Mutating a nanobody against a DUF3168 domain-containing protein

The target was a DUF3168 domain-containing protein from Propionibacteriaceae.

Target sequence, possibly one domain of the protein: MGGWADPEAMVIAYLTEHLPERLTPDPFGPPMQVAFATAVPDPRPDRLVRVMLSGSERRTVVHRRSKITIEAWSDHGEADASALMEAVYNTLDAWQLVPPFDGWPSGPYQQTDPKTSTSRYIATCIVQHRAQE

Starting nanobody, numbered sequentially rather than by an antibody scheme: EVQLVESGGGLVQAGGSLGLSCSASGLTLRHVAVGWYRQAPGKQREFVARINFFGSSKYADTVKGRFTISRDNAKNTVYLQMNSLKPEDTAVYYCSSIDDDINDYWGQGTLVTVSS

This is the structural model for those sequences.
């Protein structure tokens, strides 16, 4: 995957396109809405997937491997945050960005936000993308 | 220190079966994705199978339906069951994972030879 220099934008674009395929629709309610951001918005959406660059190494002159931290936040309880993280995790895990896809060095694990007590899950994945000049 | 150790390789006739194991120390396999890769002489290393934290598995098209990856968290061990083996499955098989500092870990490899 050599087309993206911004790994946060790359991951968000992929999740925007493919995450809905793994979300369970409520046949009698409105569609579940999930926001994506690199920082926590104010006001914070009820369900948020936050995507943050947390480390990088150059793999080739053209490509870089980056550690991306993913947070799945939910105001609808810990089980909902866990389900959101599982959907996000499996969406990214199916993404064949870099053979071999080296996986997830950390998480998922539960970590309640200490300021708001909001349920969230955190995991870290590795993605390959275009190296910046 | 992180170590991954493969075992279970050997010589097997085409159509036969073989089970591989990957045991880890210094790394808890239930918290990470673990993959199997293989390399035949003169060829590039290729992906075979991966199991993730949630127990979901992914396979290369060339092994789907014949190979099964599984994990035993109590033993800190990942398995690759290989059935209906073909001569083109002959390779050195490696298990691999990655840590939080983007360090790749590879086992020493175990040789699987499939005779016709």
């Amino acid at each position: 995957m050599g087309g993206w220099a911004d790994p946060e934008a790359m991951v968000i674009a992929y999740l925007t396109e493919h995450l809905p395929e793994r979300l369970t629709p409520d046949p009698f309610g409105p569609p579940m809405q999930v926001a994506f951001a690199t920082a926590v918005p104010d006001p914070r959406p009820d369900r948020l997937v936050r995507v943050m660059l947390s480390g990088s190494e150059r793999r080739t002159v053209v490509h870089r491997r980056s550690k991306i931290t993913i947070e799945a936040w939910s105001d609808h309880g810990e089980a909902d945050a866990s389900a959101l993280m599982e959907a996000v995790y499996n969406t990214l895990d199916a993404w064949q960005l870099v053979p071999p896809f080296d996986g997830w060095p950390s998480g998922p694990y539960q970590q309640t936000d200490p300021k708001t007590s909001t349920s969230r899950y955190i995991a870290t994945c590795i993605v390959q993308h275009r190296a910046q000049e | 220190e992180v170590q991954l150790v493969e075992s279970g390789g050997g010589l097997v006739q085409a159509g036969g079966s073989l089970g591989l194991s990957c045991s880890a120390s210094g790394l808890t396999l239930r918290h990470v994705a673990v993959g199997w890769y293989r390399q035949a002489p003169g060829k590039q290393r290729e992906f075979v199978a991966r199991i993730n934290f949630f127990g979901s598995s992914k396979y290369a098209d060339t092994v789907k339906g014949r190979f099964t990856i599984s994990r035993d968290n109590a033993k800190n061990t990942v398995y690759l069951q290989m059935n209906s083996l073909k001569p083109e499955d002959t390779a050195v098989y490696y298990c691999s994972s990655i840590d939080d500092d983007i360090n790749d870990y590879w086992g020493q490899g175990t040789l699987v030879t499939v005779s016709s």

All structures and binding effects described here were predicted by computation, and none was measured.

1. K58F/D104Y was predicted to boost binding greatly over the starting nanobody, the first reference. In CDR2, K58 had rested against target Q96, whereas F58 lay on the target's helical N90, D93 and A94. In CDR3, D104 had formed salt bridges with target R59 and R65 but sat near the like-charged target D102; Y104 hydrogen-bonded to R65 and D102 instead. Nanobody S56 also gained a hydrogen bond to target N90, while F53 lost its hold on target Y89. Covering the helix with a ring or easing repulsion could explain the gain, and this variant became the reference.

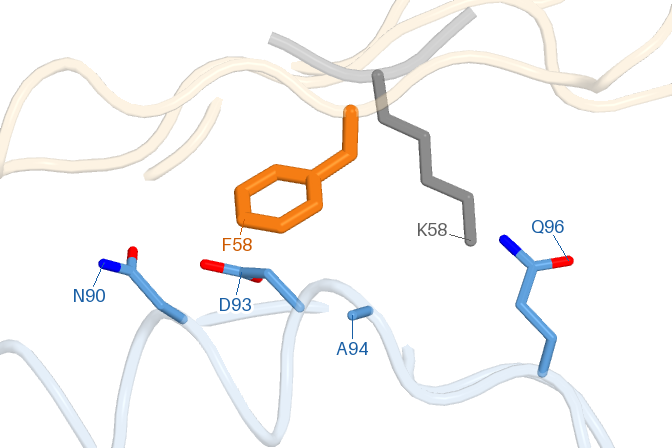
K58F is shown near target N90, D93, A94 and Q96, with the old side chain gray, the new one orange and target residues blue. Only one of the repeated predictions is pictured each time, with dashes for its possible hydrogen bonds; the text counts only contacts that most of the models share.

2. With F54S/I98L, computed binding went down sharply. F54 in CDR2 had nestled among target M85, E86, Y89 and P108, and I98 in CDR3 had touched target P105 and I126. The variant could not be placed reliably, so its contacts were unknown. Serine would give up a broad nonpolar surface, and leucine branches differently from isoleucine.

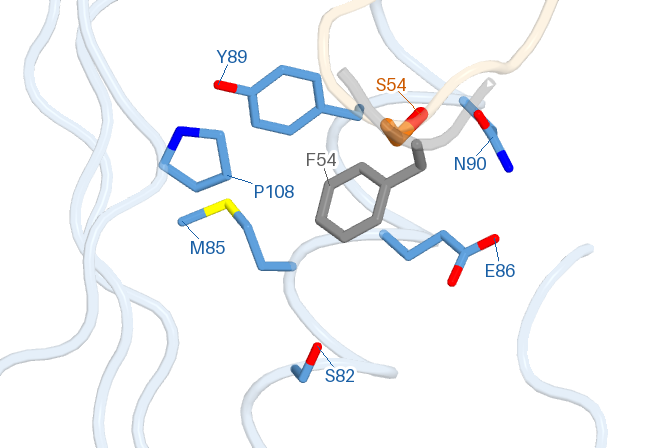
F54S is overlaid on the reference pose near target M85, E86, Y89 and P108.

3. F53Y/F54S/I98V made a far poorer predicted binder, with no dependable binding position. F53 in CDR2 had leaned on target P108, a nonpolar contact to which tyrosine would bring a hydroxyl. The other mutations removed the F54 ring and shortened I98, so thinner hydrophobic packing was a plausible cause.

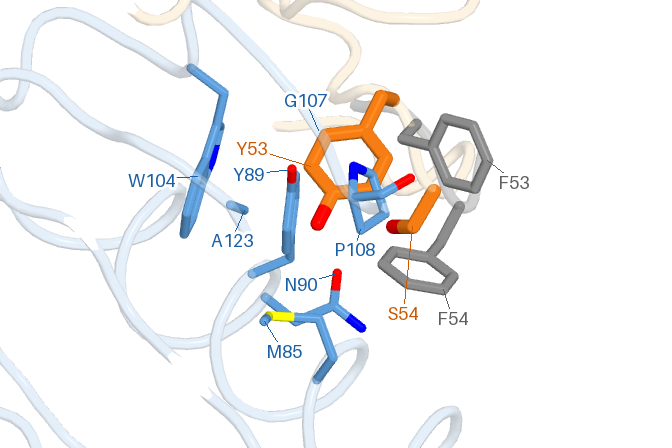
F53Y and F54S are overlaid on the reference pose near target M85, Y89 and P108.

4. I98L/D99L brought a large predicted loss, and the model did not settle on a complex. Nanobody D99 had only grazed target P105, so little direct contact was at stake there. Leucine at 98 may have fitted poorly against target P105 and I126, or replacing the charged D99 may have altered the shape of CDR3.

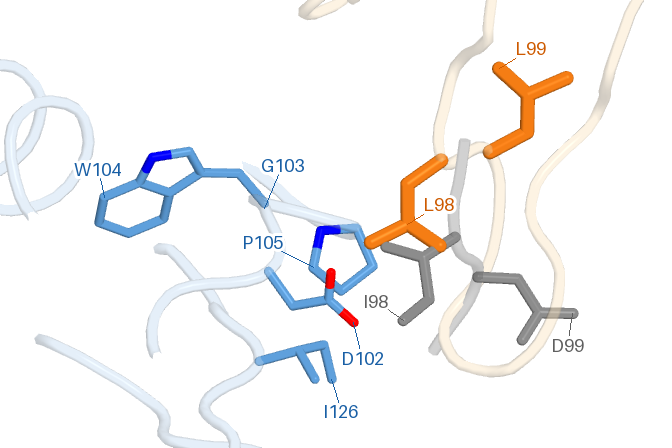
I98L and D99L are shown with target W104, P105 and I126.

5. V32E/F54Y/I102L was predicted to diminish binding severely. V32 in CDR1 had touched target P105, and I102 in CDR3 had lain across target S56, E57, R65 and I126. The new arrangement was uncertain, but a charge beside proline, a hydroxyl on the F54 ring or altered branching at 102 could each have disturbed close packing.

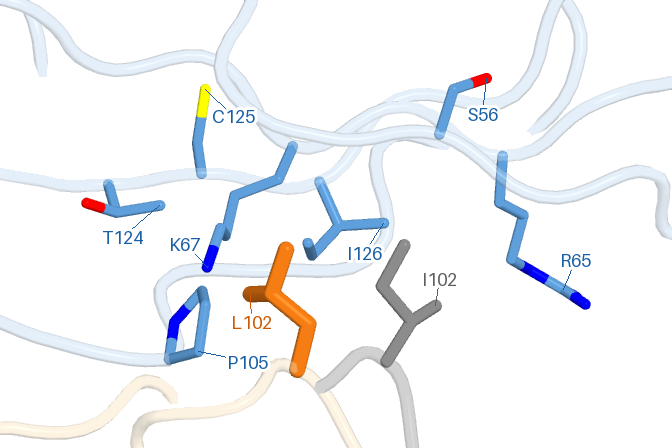
I102L is overlaid on the reference pose near target S56, R65, K67 and I126.

6. Computed binding fell steeply with F58I/I98L/I102R, which had no trustworthy placement. Isoleucine removed the flat ring from target N90, D93 and A94, while leucine reshaped the contact with target I126. Arginine at 102 would bring positive charge close to target R65, making repulsion another possible cause.

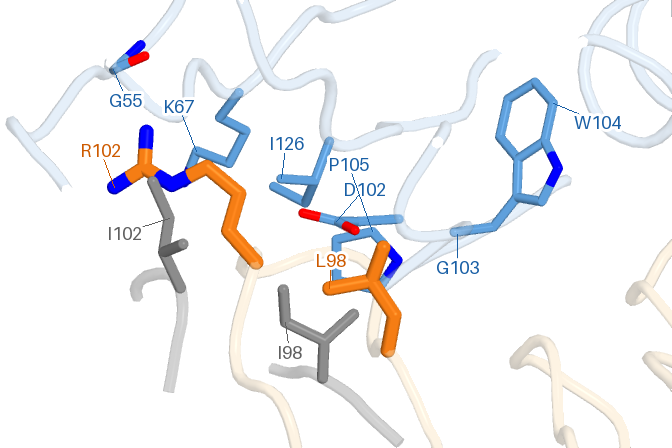
I102R and I98L are overlaid on the reference pose near target K67, P105 and I126.

7. T28S/F58K/Y104D gave a much poorer predicted binder whose contacts could not be assigned. T28 in CDR1 had made no lasting contact, and the other mutations undid trial 1. The loss therefore probably came from giving up the F58 ring on the helix, the Y104 hydrogen bonds to target R65 and D102, or both.

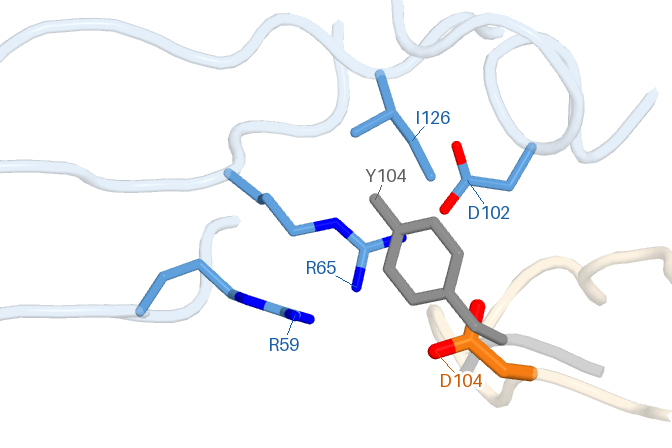
Y104D is shown with target R59, R65 and D102.

8. For R50L/F58Y, the predicted loss was large, and no reliable complex emerged. R50 in CDR2 had held target D93 through a salt bridge and a hydrogen bond to its backbone. A leucine side chain can supply neither, although the hydroxyl added at 58 may also have contributed.

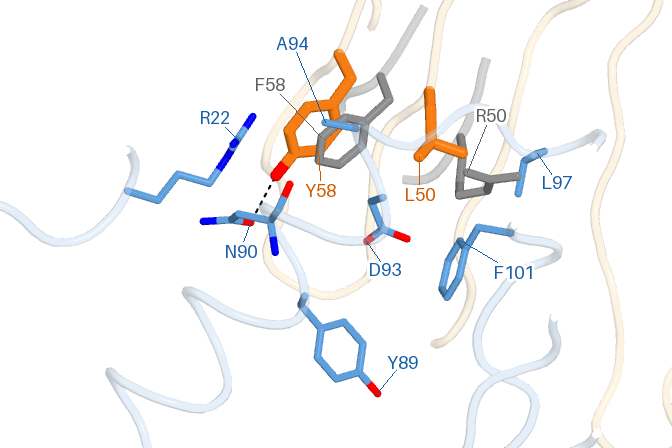
F58Y and R50L are shown with target N90, D93 and A94.

9. F53L/I98L sent computed binding far down. L53 touched target Y89 as well as P108, but L98 kept only target I126 and lost P105. Elsewhere, nanobody V32, N52 and F54 lost packing against target P105, Y89 and M85, respectively, while D100 gained some against target S106. Even these conservative mutations appeared to loosen the wider fit.

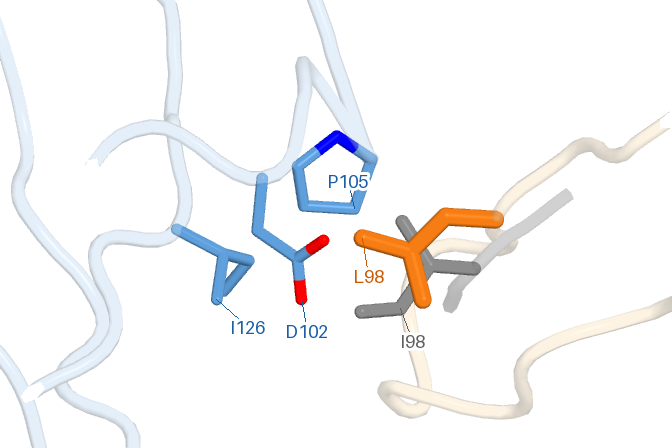
I98L is shown with target D102, P105 and I126.

10. A33F/F54W/D100Y was predicted to diminish binding greatly. The small A33 in CDR1 had sat against target W104, and D100 in CDR3 had hydrogen-bonded to target S106 and, through the backbone, to K67. Every mutation added bulk, so crowding was plausible, though the modelled placement was too uncertain to show it.

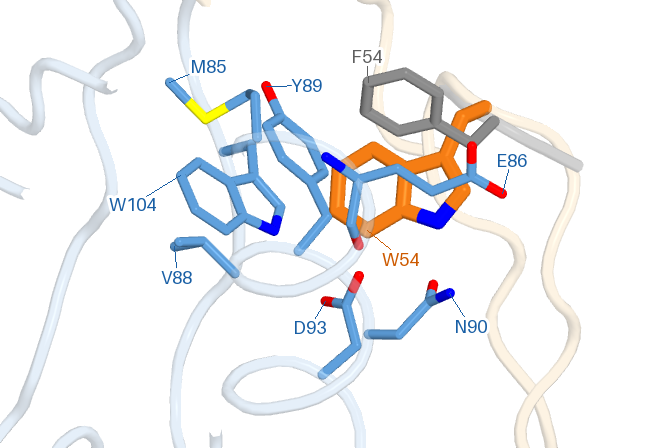
F54W is overlaid on the reference pose near target M85, E86 and Y89.

11. V32L/F58G/Y104L produced a far poorer predicted binder with an unresolved interface. Glycine left no side chain to cover the target helix, and leucine at 104 could not reproduce tyrosine's hydrogen bonds to target R65 and D102. The larger L32 may also have fitted badly beside target P105.

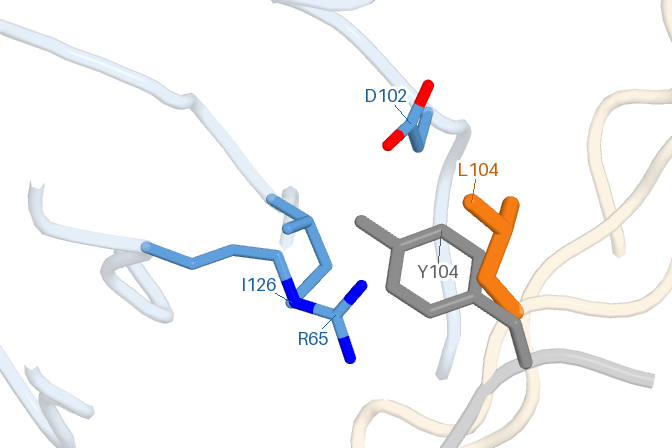
Y104L is shown with target R65, D102 and I126.

12. With N52R/G55D/F58K, computed binding dropped heavily, and the new contacts were unclear. N52 had hydrogen-bonded to target N90 and D93 while resting on Y89, a close fit that a long arginine might not match. G55 had no stable contact but may have helped CDR2 turn, and the F58 ring was lost too.

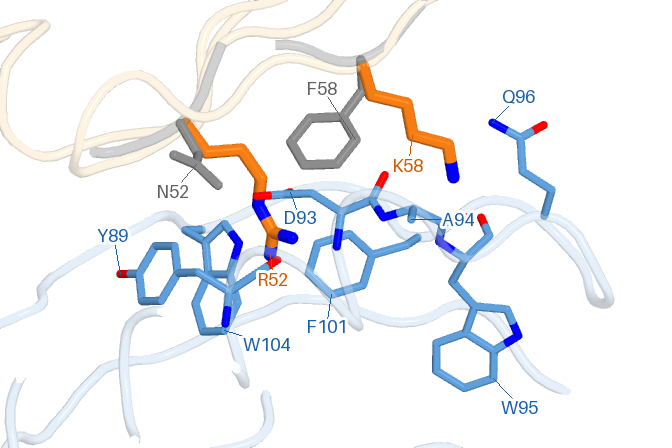
N52R and F58K are overlaid on the reference pose near target Y89, D93, A94 and Q96.

13. H31R/R50D led to a large predicted loss without a credible bound arrangement. H31 in CDR1 had only brushed target W104, S106 and G107. The charge reversal at 50 was the likelier cause, since it would replace a salt bridge to target D93 with repulsion, but it was not tested alone.

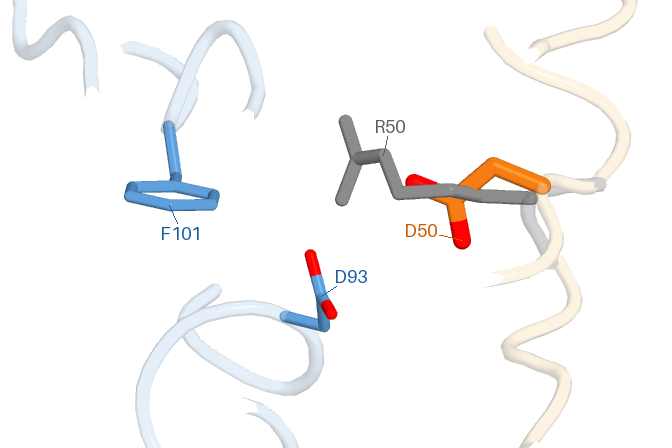
R50D is overlaid on the reference pose near target D93 and F101.

14. H31Q/D100I/Y104D made a better predicted binder. Q31 hydrogen-bonded to the backbone of target G107, which histidine had scarcely reached. I100 lost the hydrogen bond to target S106 but kept the backbone bond to K67 and added packing against K67, P105 and T124, whose aliphatic portions suit isoleucine. D104 traded tyrosine's hydrogen bonds for salt bridges with target R59 and R65. Nanobody I102 shifted from target E57 to K67, and V32 eased away from target P105. No mutation could be credited alone, and all were carried forward in the new reference.

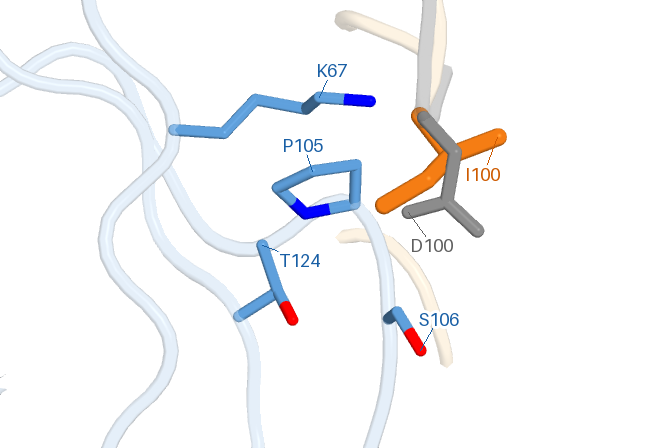
D100I is shown with target K67, P105, S106 and T124.

15. R50E/F58V was predicted to diminish binding sharply against this reference and could not be positioned with confidence. Glutamate would face target D93 with a like charge where arginine had formed a salt bridge. Valine would probably cover less of target N90, D93 and A94 than phenylalanine had.

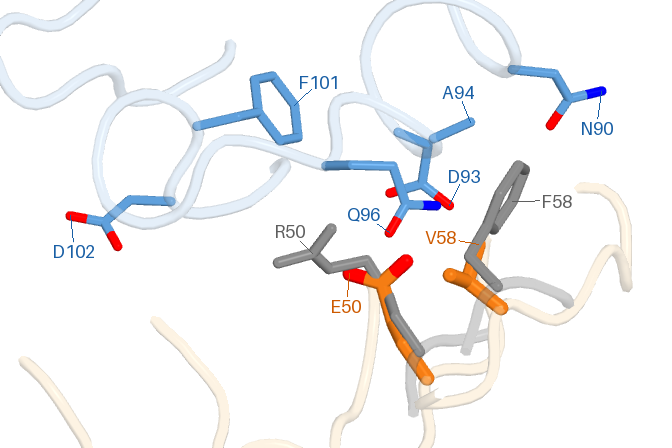
R50E and F58V are shown with target N90, D93 and A94.

16. Computed binding went far down with V32I/R50Y/S56R. Y50 hydrogen-bonded to target D93 and touched Q96, but the salt bridge was gone. R56 in CDR2 touched target N90 without serine's hydrogen bond and came near the positive target R22. I32 made no persistent contact, and N52 lost its packing with target Y89. Poorer charge pairing was a likely explanation.

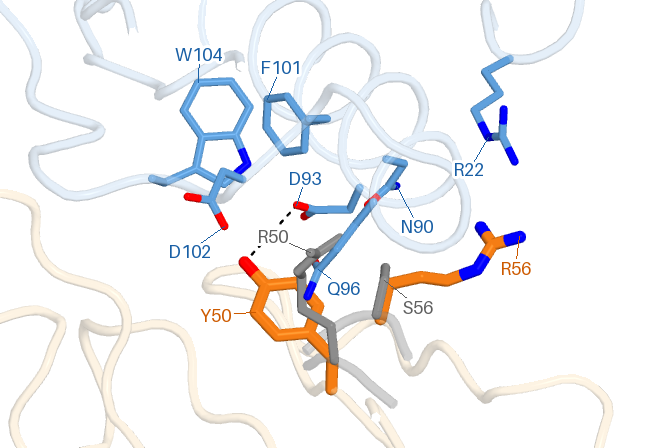
R50Y and S56R are shown with target R22, N90, D93 and Q96.

17. Q31H/S56K/I100T caused a large predicted loss. H31 lost the hydrogen bond to target G107, and K56 touched target N90 without bonding to it. T100 met target P105 and S106 but let go of K67 and T124. Nanobody N52 and F54 also slipped from target Y89 and M85, respectively, suggesting a cost spread across the interface.

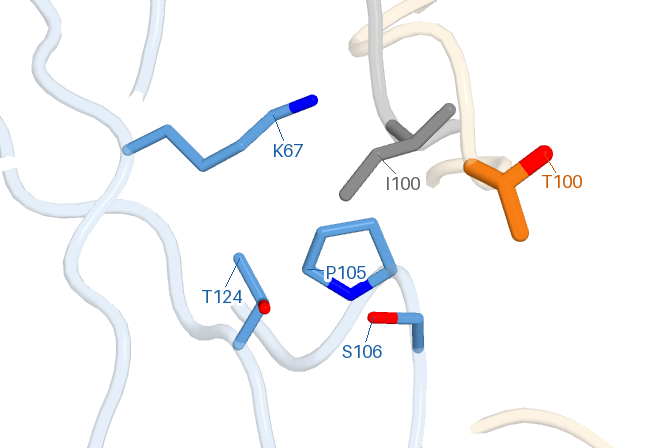
I100T is shown with target K67, P105, S106 and T124.

The best design came from trial 14 and differed from the start by H31Q/K58F/D100I, position 104 having returned to aspartate. It was a far better predicted binder than the starting nanobody, with an interface modelled at moderate confidence.

Final sequence: EVQLVESGGGLVQAGGSLGLSCSASGLTLRQVAVGWYRQAPGKQREFVARINFFGSSFYADTVKGRFTISRDNAKNTVYLQMNSLKPEDTAVYYCSSIDIDINDYWGQGTLVTVSS

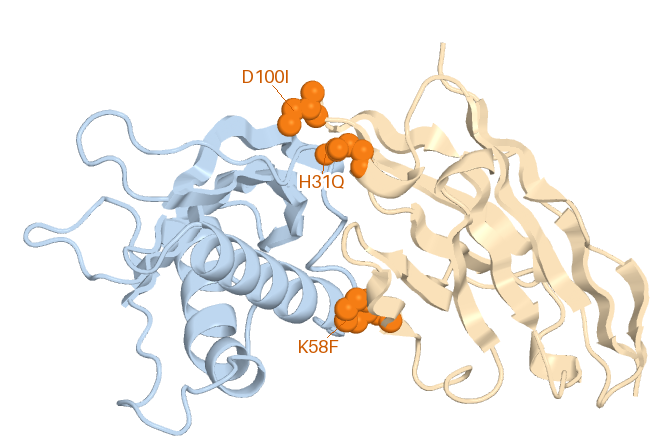
The final complex is shown with the target pale blue, the nanobody pale orange and the H31Q/K58F/D100I side chains as orange spheres.

Along the target helix, the predictions favored a CDR2 that combined aromatic packing with well-placed polar groups. F54 lay by target M85, E86 and Y89, and F58 by N90, D93 and A94, with F53 on the nearby target loop at P108. Positive R50 paired with target D93, while the short, polar N52 and S56 hydrogen-bonded to target N90.

Across the target's strands and adjoining loop, they favored branched hydrophobic side chains in CDR3, with I98, I100 and I102 covering target K67, P105, T124 and I126. Nanobody position 104 accommodated aspartate or tyrosine, each able to engage target R65. In CDR1, Q31 reached the backbone of target G107, and a small A33 fitted against target W104.

The predictions argued against removing or reversing the charge at 50, putting long positive side chains at 52, 56 or 102, and replacing the phenylalanines or I98, even conservatively. Because every trial combined mutations, these preferences remained inferences about individual positions.